Changing a nanobody against an ApaG domain-containing protein

The target is an ApaG domain-containing protein from Verrucomicrobiota.

Target sequence, possibly one domain of the protein: MASVTGPTPLVLANVQPTGKELPGLRVTVDKVVHHRDVNFPPETPHAFVYFLTISNLSQETVKLLGRKWIIRAPDGTIEIVEGDGIVGETPTLPPGEKFSYNSYHLAGGPLTAEGSFHGTTQSGERIYTRIPVFALTPPSDPS

Starting nanobody, numbered sequentially along the chain: EVQLVESGGGLVQAGGSLRLSCVASGITLNSPFLAWYRQPPGNERDWVATIGNDNTDYADSVKGRFTVSRDNAKNTLYLQMNSLEPEDTATYYCWDYERDIWGQGTLVTVSS

Structure prediction before any mutation:
């Protein structure tokens, strides 16, 4: 699927997240750690482990239902990854609560990642929050 | 003490199946990145499969035949191995990326 690089007009709703961006539901990228193993496939010799925190600073109770990732290569290639749940869960976050998790991505070289999490409020309103863009960049020195 | 302990290895005929287990003790197996490796006799250790919290990856040589899974409630990582071939003969190790620790290994021998 094509990338989304900015706010998409409502007339194109079938190509954007459903619902509204919820003020106060925030995502931080806490850290990204690189690992390389000579036994990994030559096409994807790098593993990037990323750590995220989703903080509910809104007045709503939110149930997180899924994610959408946009992975971008320097040559302009884009990969879209969508799925239900966040680490296999659908956490409910009352106001003031947070949910932290980590995962990994195997890569052939430098990439950027961004995306969104989506869910519902207790009243059933559909909402989302954006994942800020972050780098998946191998160290420049030989290892 | 903190350990990973593999089990489930043994002798099996080609075409058979085995399920390996890796049980963590002294820690919770909550690493963002867990993996299976294998070391064939007289050879270097090869990557087999990787599992994160919501994704898996496989070496081409095992794709479609092996399935990695984790059961957080049992503190256990699994490797289901189907359609085994003699070249799958190896000592299989689990690896916890976060703590950089390995299990002792479990031997799988696939006879023709």
């Amino acid at each position: 699927m094509a990338s989304v690089t900015g706010p998409t007009p409502l007339v194109l709703a079938n190509v954007q997240p459903t619902g509204k961006e919820l003020p106060g539901l925030r995502v931080t990228v806490d850290k990204v750690v690189h690992h390389r193993d000579v036994n990994f496939p030559p096409e994807t010799p790098h593993a990037f482990v990323y750590f995220l925190t989703i903080s509910n600073l809104s007045q709503e109770t939110v149930k997180l239902l899924g994610r959408k990732w946009i992975i971008r290569a320097p040559d302009g290639t884009i990969e879209i990854v969508e799925g239900d749940g966040i680490v296999g869960e659908t956490p409910t976050l009352p106001p003031g609560e947070k949910f932290s998790y980590n995962s990994y991505h195997l890569a052939g070289g430098p990439l950027t990642a961004e995306g969104s999490f989506h869910g519902t409020t207790q009243s059933g309103e559909r909402i989302y929050t954006r994942i800020p863009v972050f780098a998946l960049t191998p160290p420049s020195d030989p290892s | 003490e903190v350990q990973l302990v593999e089990s489930g290895g043994g002798l099996v005929q080609a075409g058979g199946s085995l399920r390996l287990s890796c049980v963590a003790s002294g820690i919770t197996l909550n690493s963002p990145f867990l993996a299976w490796y294998r070391q064939p006799p007289g050879n270097e250790r090869d990557w087999v499969a990787t599992i994160g919290n919501d994704n898996t990856d496989y070496a081409d040589s095992v794709k479609g035949r092996f399935t990695v899974s984790r059961d957080n409630a049992k503190n256990t990582l699994y490797l289901q191995m189907n359609s085994l071939e003699p070249e799958d003969t190896a000592t299989y190790y689990c690896w916890d990326y976060e703590r950089d620790i390995w299990g002792q290994g479990t031997l799988v021998t696939v006879s023709s």

All structures and binding effects described here are computed predictions, which only experiments could confirm.

What does N55V do to the starting design? The binder's Asn55, in the CDR2 loop, hydrogen-bonds to the target's Ser103 and to the backbone of its Tyr104, and also rests against that tyrosine.

Predicted affinity is lower, so the starting design remains the current lead. The variant cannot be placed on the target with confidence. Valine's side chain forms no hydrogen bonds, which probably makes it a poor partner for this polar spot.

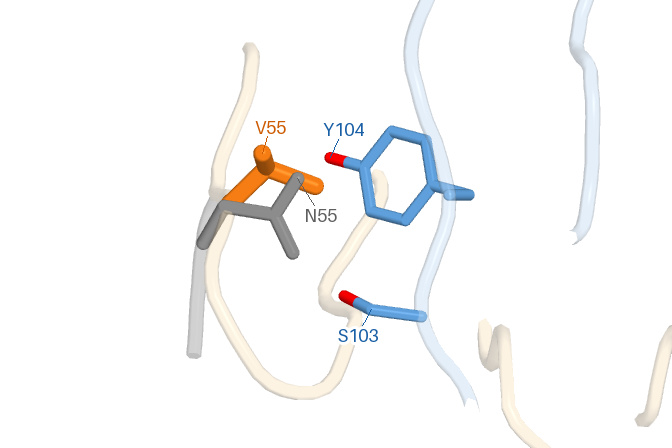
N55V is laid onto the earlier design's pose, with the old side chain in gray, the new one in orange and the target's Ser103 and Tyr104 in blue. Throughout, dashed lines are the polar contacts of just the one model drawn; the description keeps to bonds found in a majority of the models.

How does the neighboring change D54N fare? The binder's Asp54 forms a salt bridge with Arg67 and a hydrogen bond with Ser103, both on the target.

This design is a poorer predicted binder and is set aside. No reliable binding arrangement emerges. Asparagine has nearly the shape of aspartate but lacks its charge, which suggests that the attraction to Arg67 matters.

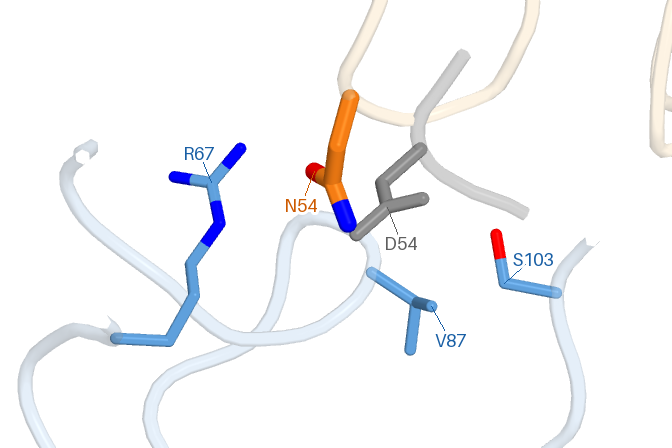
D54N is shown with the target's Arg67, Val87 and Ser103.

What follows from Y97W, in CDR3? The binder's Tyr97 lies against His35 and Val49, on strands of the target.

The modelled interface improves greatly, and this design becomes the current lead. Trp97 keeps both contacts and also reaches the target's Val33, while the binder's Thr50 gains a hydrogen bond to target Tyr104. The larger double ring probably covers more of this mostly nonpolar patch.

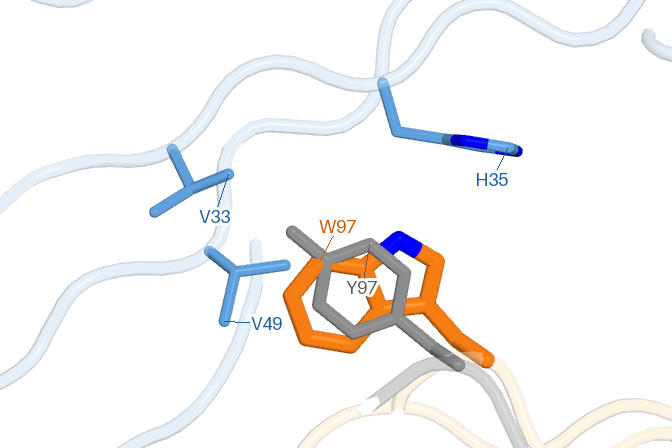
Y97W is shown with the target's Val33, His35 and Val49.

With Trp97 in place, what does N55V do? The binder's Asn55 still touches target Tyr104 and hydrogen-bonds to its backbone and to target Ser103.

The design is far inferior to the current lead by the score, and the change is dropped. Its position on the target is again uncertain. The tryptophan apparently cannot make up for losing a polar side chain in CDR2.

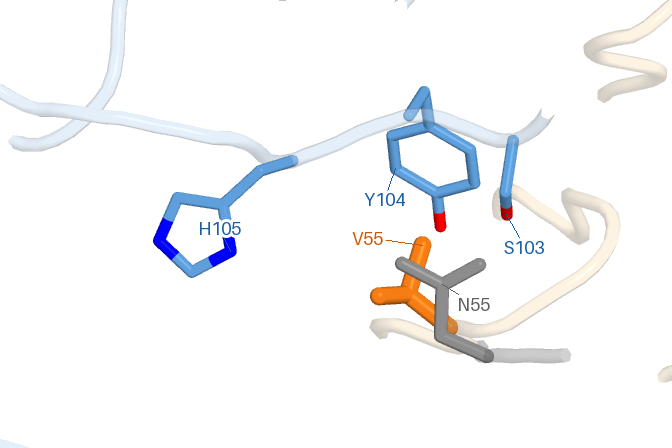
N55V is overlaid on the earlier pose beside the target's Ser103, Tyr104 and His105.

How does W97H compare with the current lead? It puts a smaller aromatic ring where the binder's Trp97 meets the target's Val33, His35 and Val49.

Predicted affinity is much lower, and Trp97 stays. There is no trustworthy model of the new contacts. Histidine is more polar as well as smaller, so it would likely cover the two valines poorly.

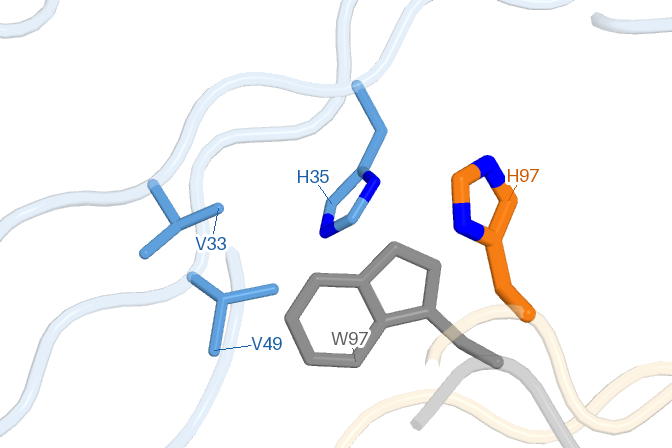
W97H appears with the target's Val33, His35 and Val49.

What happens with N55Y? A ring bearing a hydroxyl replaces the binder's Asn55, which hydrogen-bonds to the target's Ser103 and Tyr104 backbone.

The result is a far poorer predicted binder, with no dependable placement, and it is not kept. Tyrosine can form hydrogen bonds, but its rigid ring may hold the hydroxyl away from suitable partners.

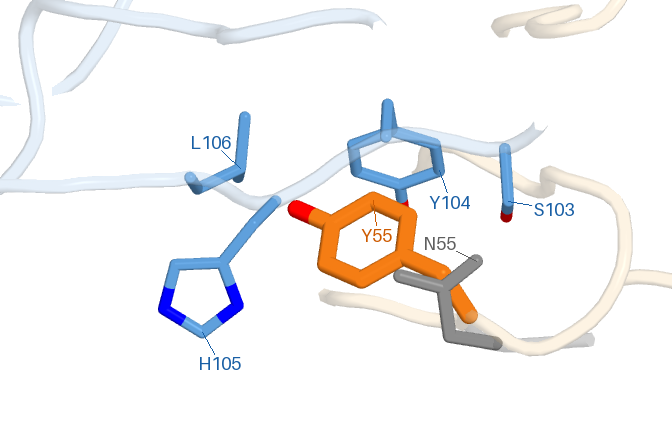
N55Y is laid onto the earlier pose near the target's Ser103, Tyr104, His105 and Leu106.

What is the effect of P32E, in CDR1? In the current lead, the binder's Pro32 sits against the target's Val49, Phe51 and Asn102.

The modelled interface deteriorates, so proline is retained. Glu32 touches only Val49, and contacts shift elsewhere. The binder's Tyr37 trades its hydrogen bond to target Asp37 for one to the backbone of target Asn39, and the binder's Asp54 trades target Ser103 for the backbone of target Val87. The target's Phe40 loses the binder's Trp47 but gains its Trp95. A flexible, charged side chain probably suits this largely hydrophobic spot less well than compact proline.

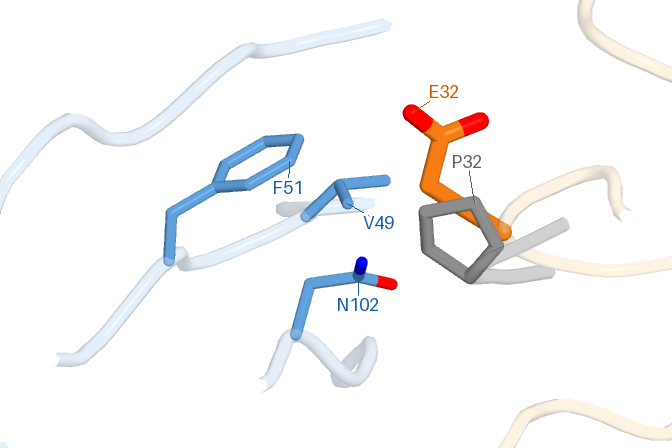
P32E is shown with the target's Val49, Phe51 and Asn102.

Where does W97V leave the design? It substitutes a small hydrophobic side chain for the binder's Trp97, which spans the target's Val33, His35 and Val49.

By the score it is far inferior, and the current lead stands. The model settles on no convincing complex. Valine is nonpolar, but is presumably too short to stretch across the patch.

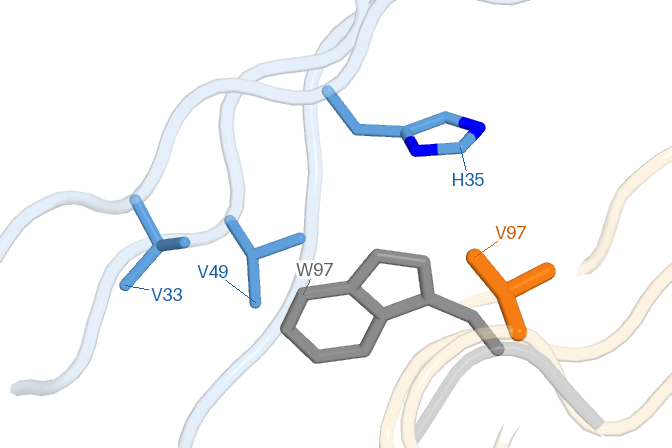
W97V is overlaid on the earlier pose with the target's Val33, His35 and Val49.

What comes of adding a methyl group through G52A? The binder's Gly52, in CDR2, only grazes the target's Ser103 and Tyr104.

Predicted affinity is far lower, and glycine stays. The variant has no reliable pose, and glycine's sparse contacts do not explain the loss. There may be no room for a side chain, or the loop may need a backbone shape that glycine adopts most easily.

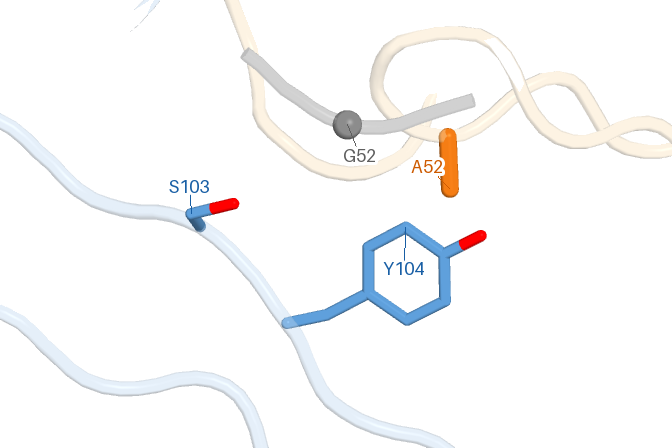
G52A appears beside the target's Ser103 and Tyr104.

How does W97L fare? Leucine is a larger aliphatic replacement for the binder's Trp97, which contacts the target's Val33, His35 and Val49.

The modelled interface deteriorates sharply, and the change is discarded. Leu97 keeps His35 and touches target Phe40, but loses both valines. A close approach of like charges, binder Asp60 and target Glu43, also disappears without rescuing the design. Taken together, the variants at position 97 suggest that a broad, flat ring matters more than hydrophobicity alone.

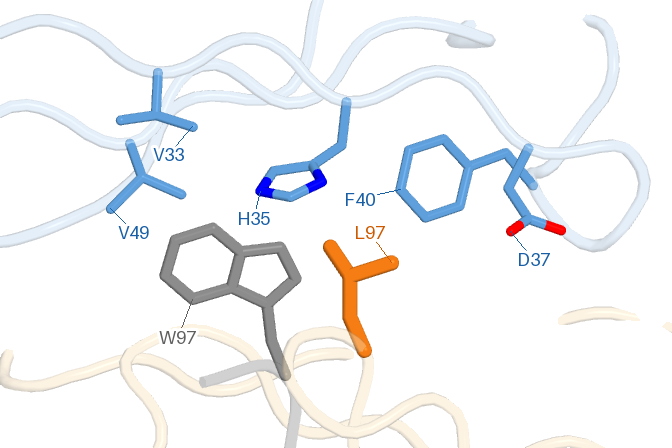
W97L is shown among the target's Val33, His35, Asp37, Phe40 and Val49.

What does D57G do? The binder's Asp57, in CDR2, hydrogen-bonds to target Tyr104 through both backbone and side chain, and lies against the target's Tyr104 and Leu106.

This is a much poorer predicted binder, so the current lead is unchanged. Gly57 makes only glancing contact with Tyr104. Removing the side chain probably costs both packing and hydrogen bonding, and may loosen the backbone too.

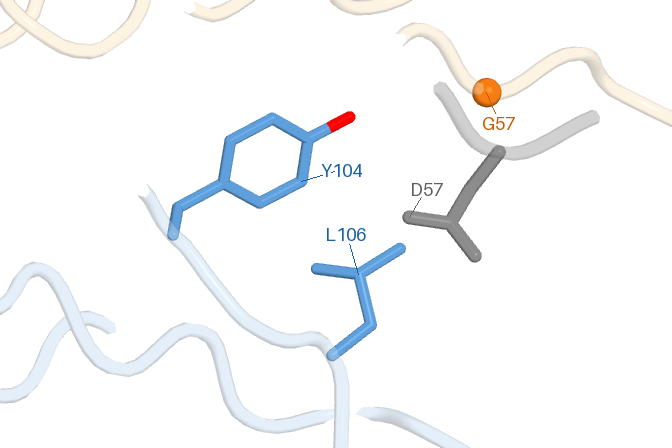
D57G is shown with the target's Tyr104 and Leu106.

What is the result of W95D, in CDR3? The binder's Trp95 rests against the target's His35.

Predicted affinity is much lower, and Trp95 is retained. Asp95 loses that contact and sits near the target's Asp37, which is also negative. Elsewhere, binder Pro32 leaves target Phe51, and binder Asn55 gains a hydrogen bond to the backbone of target Met1. Lost packing and charge repulsion are both plausible causes, and this design cannot separate them.

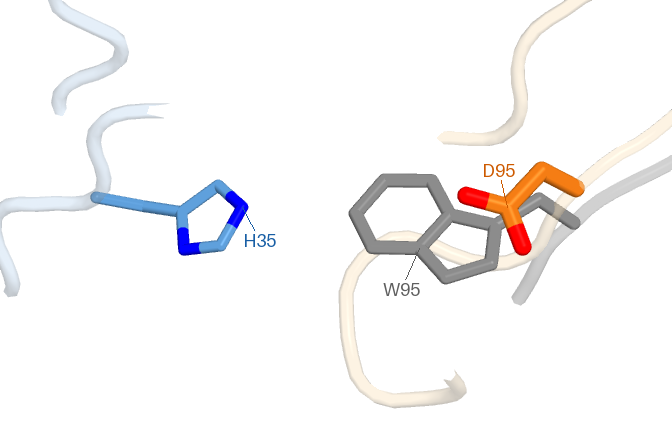
W95D appears with the target's His35.

How does the design respond to F33H? The binder's Phe33, in CDR1, nestles among the target's Phe40, Ala47, Val49 and Tyr104.

It is far inferior by the score, and phenylalanine stays. No binding geometry is predicted with confidence. The surrounding side chains are mostly nonpolar, so burying histidine's polar nitrogens among them is likely to be costly.

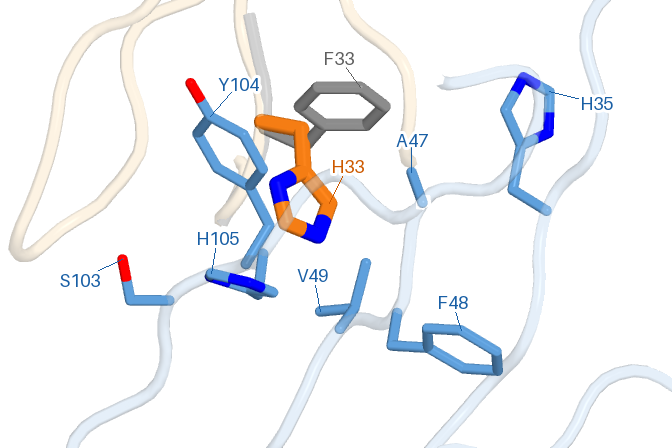
F33H is laid onto the earlier pose among target residues including His35, Ala47, Val49 and Tyr104.

What happens with D57H? A ring replaces the acidic group of the binder's Asp57, which hydrogen-bonds to target Tyr104 and touches both it and target Leu106.

Predicted affinity is about the same, and the current lead keeps Asp57. His57 still contacts both residues and hydrogen-bonds to Tyr104, although the bond from its backbone is gone. The negative charge therefore seems dispensable, provided that a side chain supplies packing and a polar contact.

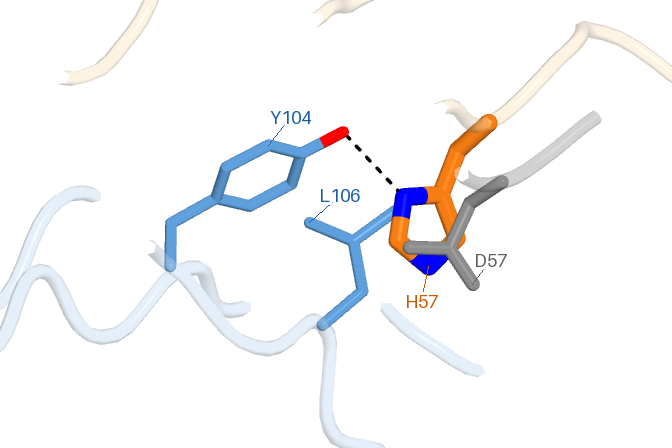
D57H is shown beside the target's Tyr104 and Leu106.

What follows from N55R? A long, positive side chain replaces the binder's Asn55, which leans on target Tyr104 and hydrogen-bonds to its backbone and to target Ser103.

The design is a better predicted binder and becomes the current lead, carrying N55R/Y97W. Arg55 stays against Tyr104 and exchanges the old hydrogen bonds for one to target His105. Those particular bonds are evidently replaceable. Unlike valine or tyrosine, arginine has a polar tip on a flexible stem, which probably lets it pack while reaching a new partner.

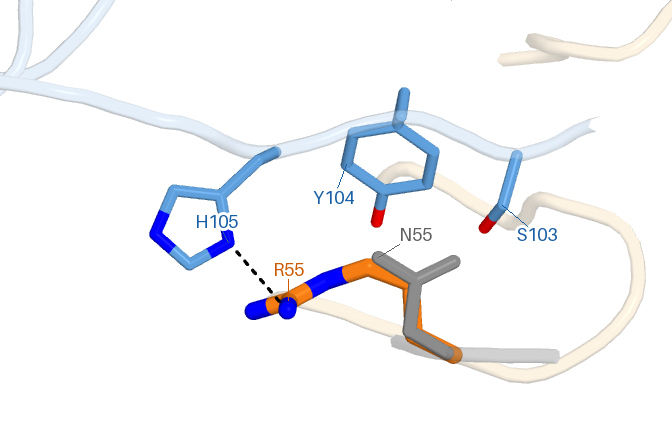
N55R appears with the target's Ser103, Tyr104 and His105.

How does R55L compare with this current lead? The binder's Arg55 lies along target Tyr104 and hydrogen-bonds to target His105.

Predicted affinity is far lower, so arginine is kept. The leucine variant cannot be positioned reliably. As with valine, the likely problem is that a purely nonpolar side chain offers no hydrogen bond here.

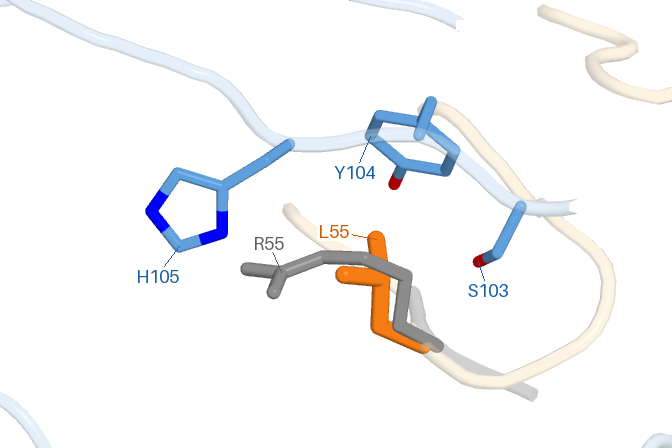
R55L is overlaid on the earlier pose with the target's Ser103, Tyr104 and His105.

What is the effect of D57Q? A longer, neutral amide replaces the binder's Asp57, which touches the target's Tyr104 and Leu106 and hydrogen-bonds to that tyrosine through backbone and side chain.

The modelled interface improves, and the change is carried forward. Gln57 keeps the packing and the backbone bond to Tyr104, while its side chain now bonds to the backbone of Leu106. The binder's Tyr37 gains packing on target Asn39 and a hydrogen bond to its backbone, and binder Asn53 pairs backbone to backbone with target Val87. Meanwhile binder Pro32 loses target Phe51, and binder Phe33 loses the target's His35 and Val49. Glutamine's extra reach and ability to donate a hydrogen bond may explain the gain, though the wider shifts could contribute.

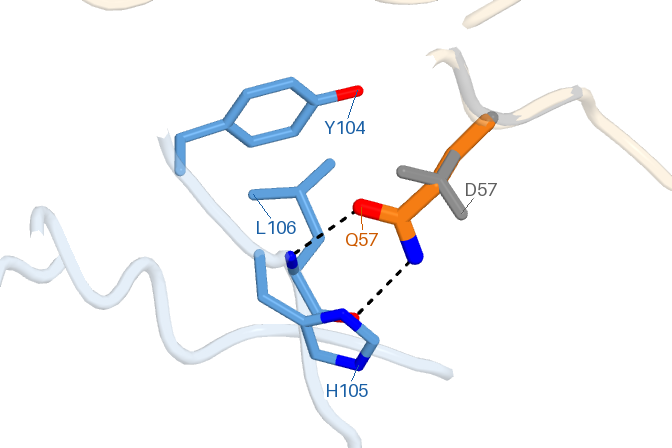
D57Q is shown with the old binder laid onto the new pose, beside the target's Tyr104, His105 and Leu106.

The best design overall carries N55R/D57Q/Y97W. It is a far better predicted binder than the starting nanobody, and its interface is modelled with confidence.

Its sequence is: EVQLVESGGGLVQAGGSLRLSCVASGITLNSPFLAWYRQPPGNERDWVATIGNDRTQYADSVKGRFTVSRDNAKNTLYLQMNSLEPEDTATYYCWDWERDIWGQGTLVTVSS

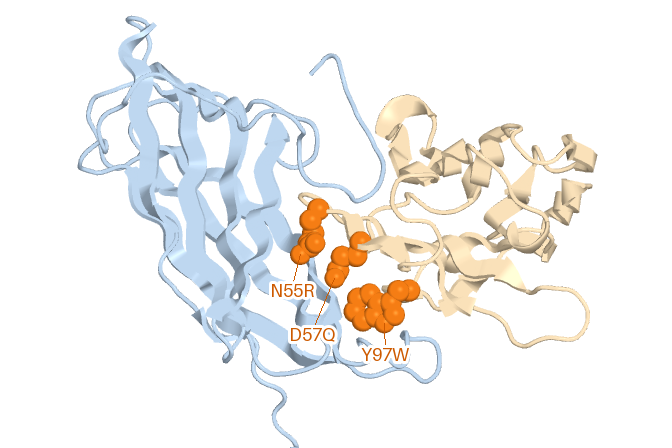
The whole final complex has the target in pale blue and the binder in pale orange, with the side chains changed by N55R/D57Q/Y97W as orange spheres.

For this target, the predictions favor a binder that pairs aromatic packing with a polar CDR2. Tryptophan is the best residue tried at binder position 97, where it finally covers the target's His35, Phe40 and Val49. The binder's Trp95 and Phe33 also meet target Phe40, and its compact Pro32 sits on the target's Val49 and Asn102. The binder's Tyr37, Trp47, Thr50, Asn53 and Trp102 add contacts, but their importance is untested.

In CDR2, the predictions favor glycine at 52 and negatively charged aspartate at 54, near the target's Arg67. At 55 they favor a flexible polar side chain, with arginine the best tried: in the final model it hydrogen-bonds to target His105 and forms a salt bridge with target Glu79. At 57 they favor a side chain that both packs and hydrogen-bonds around the target's Tyr104 and Leu106, with glutamine ahead of aspartate and histidine.

The predictions argue against smaller side chains at binder position 97, acidic ones at 32 or 95, and histidine at 33. They also disfavor adding a side chain at 52, neutralizing 54, placing an aliphatic residue or tyrosine at 55, and removing the side chain at 57.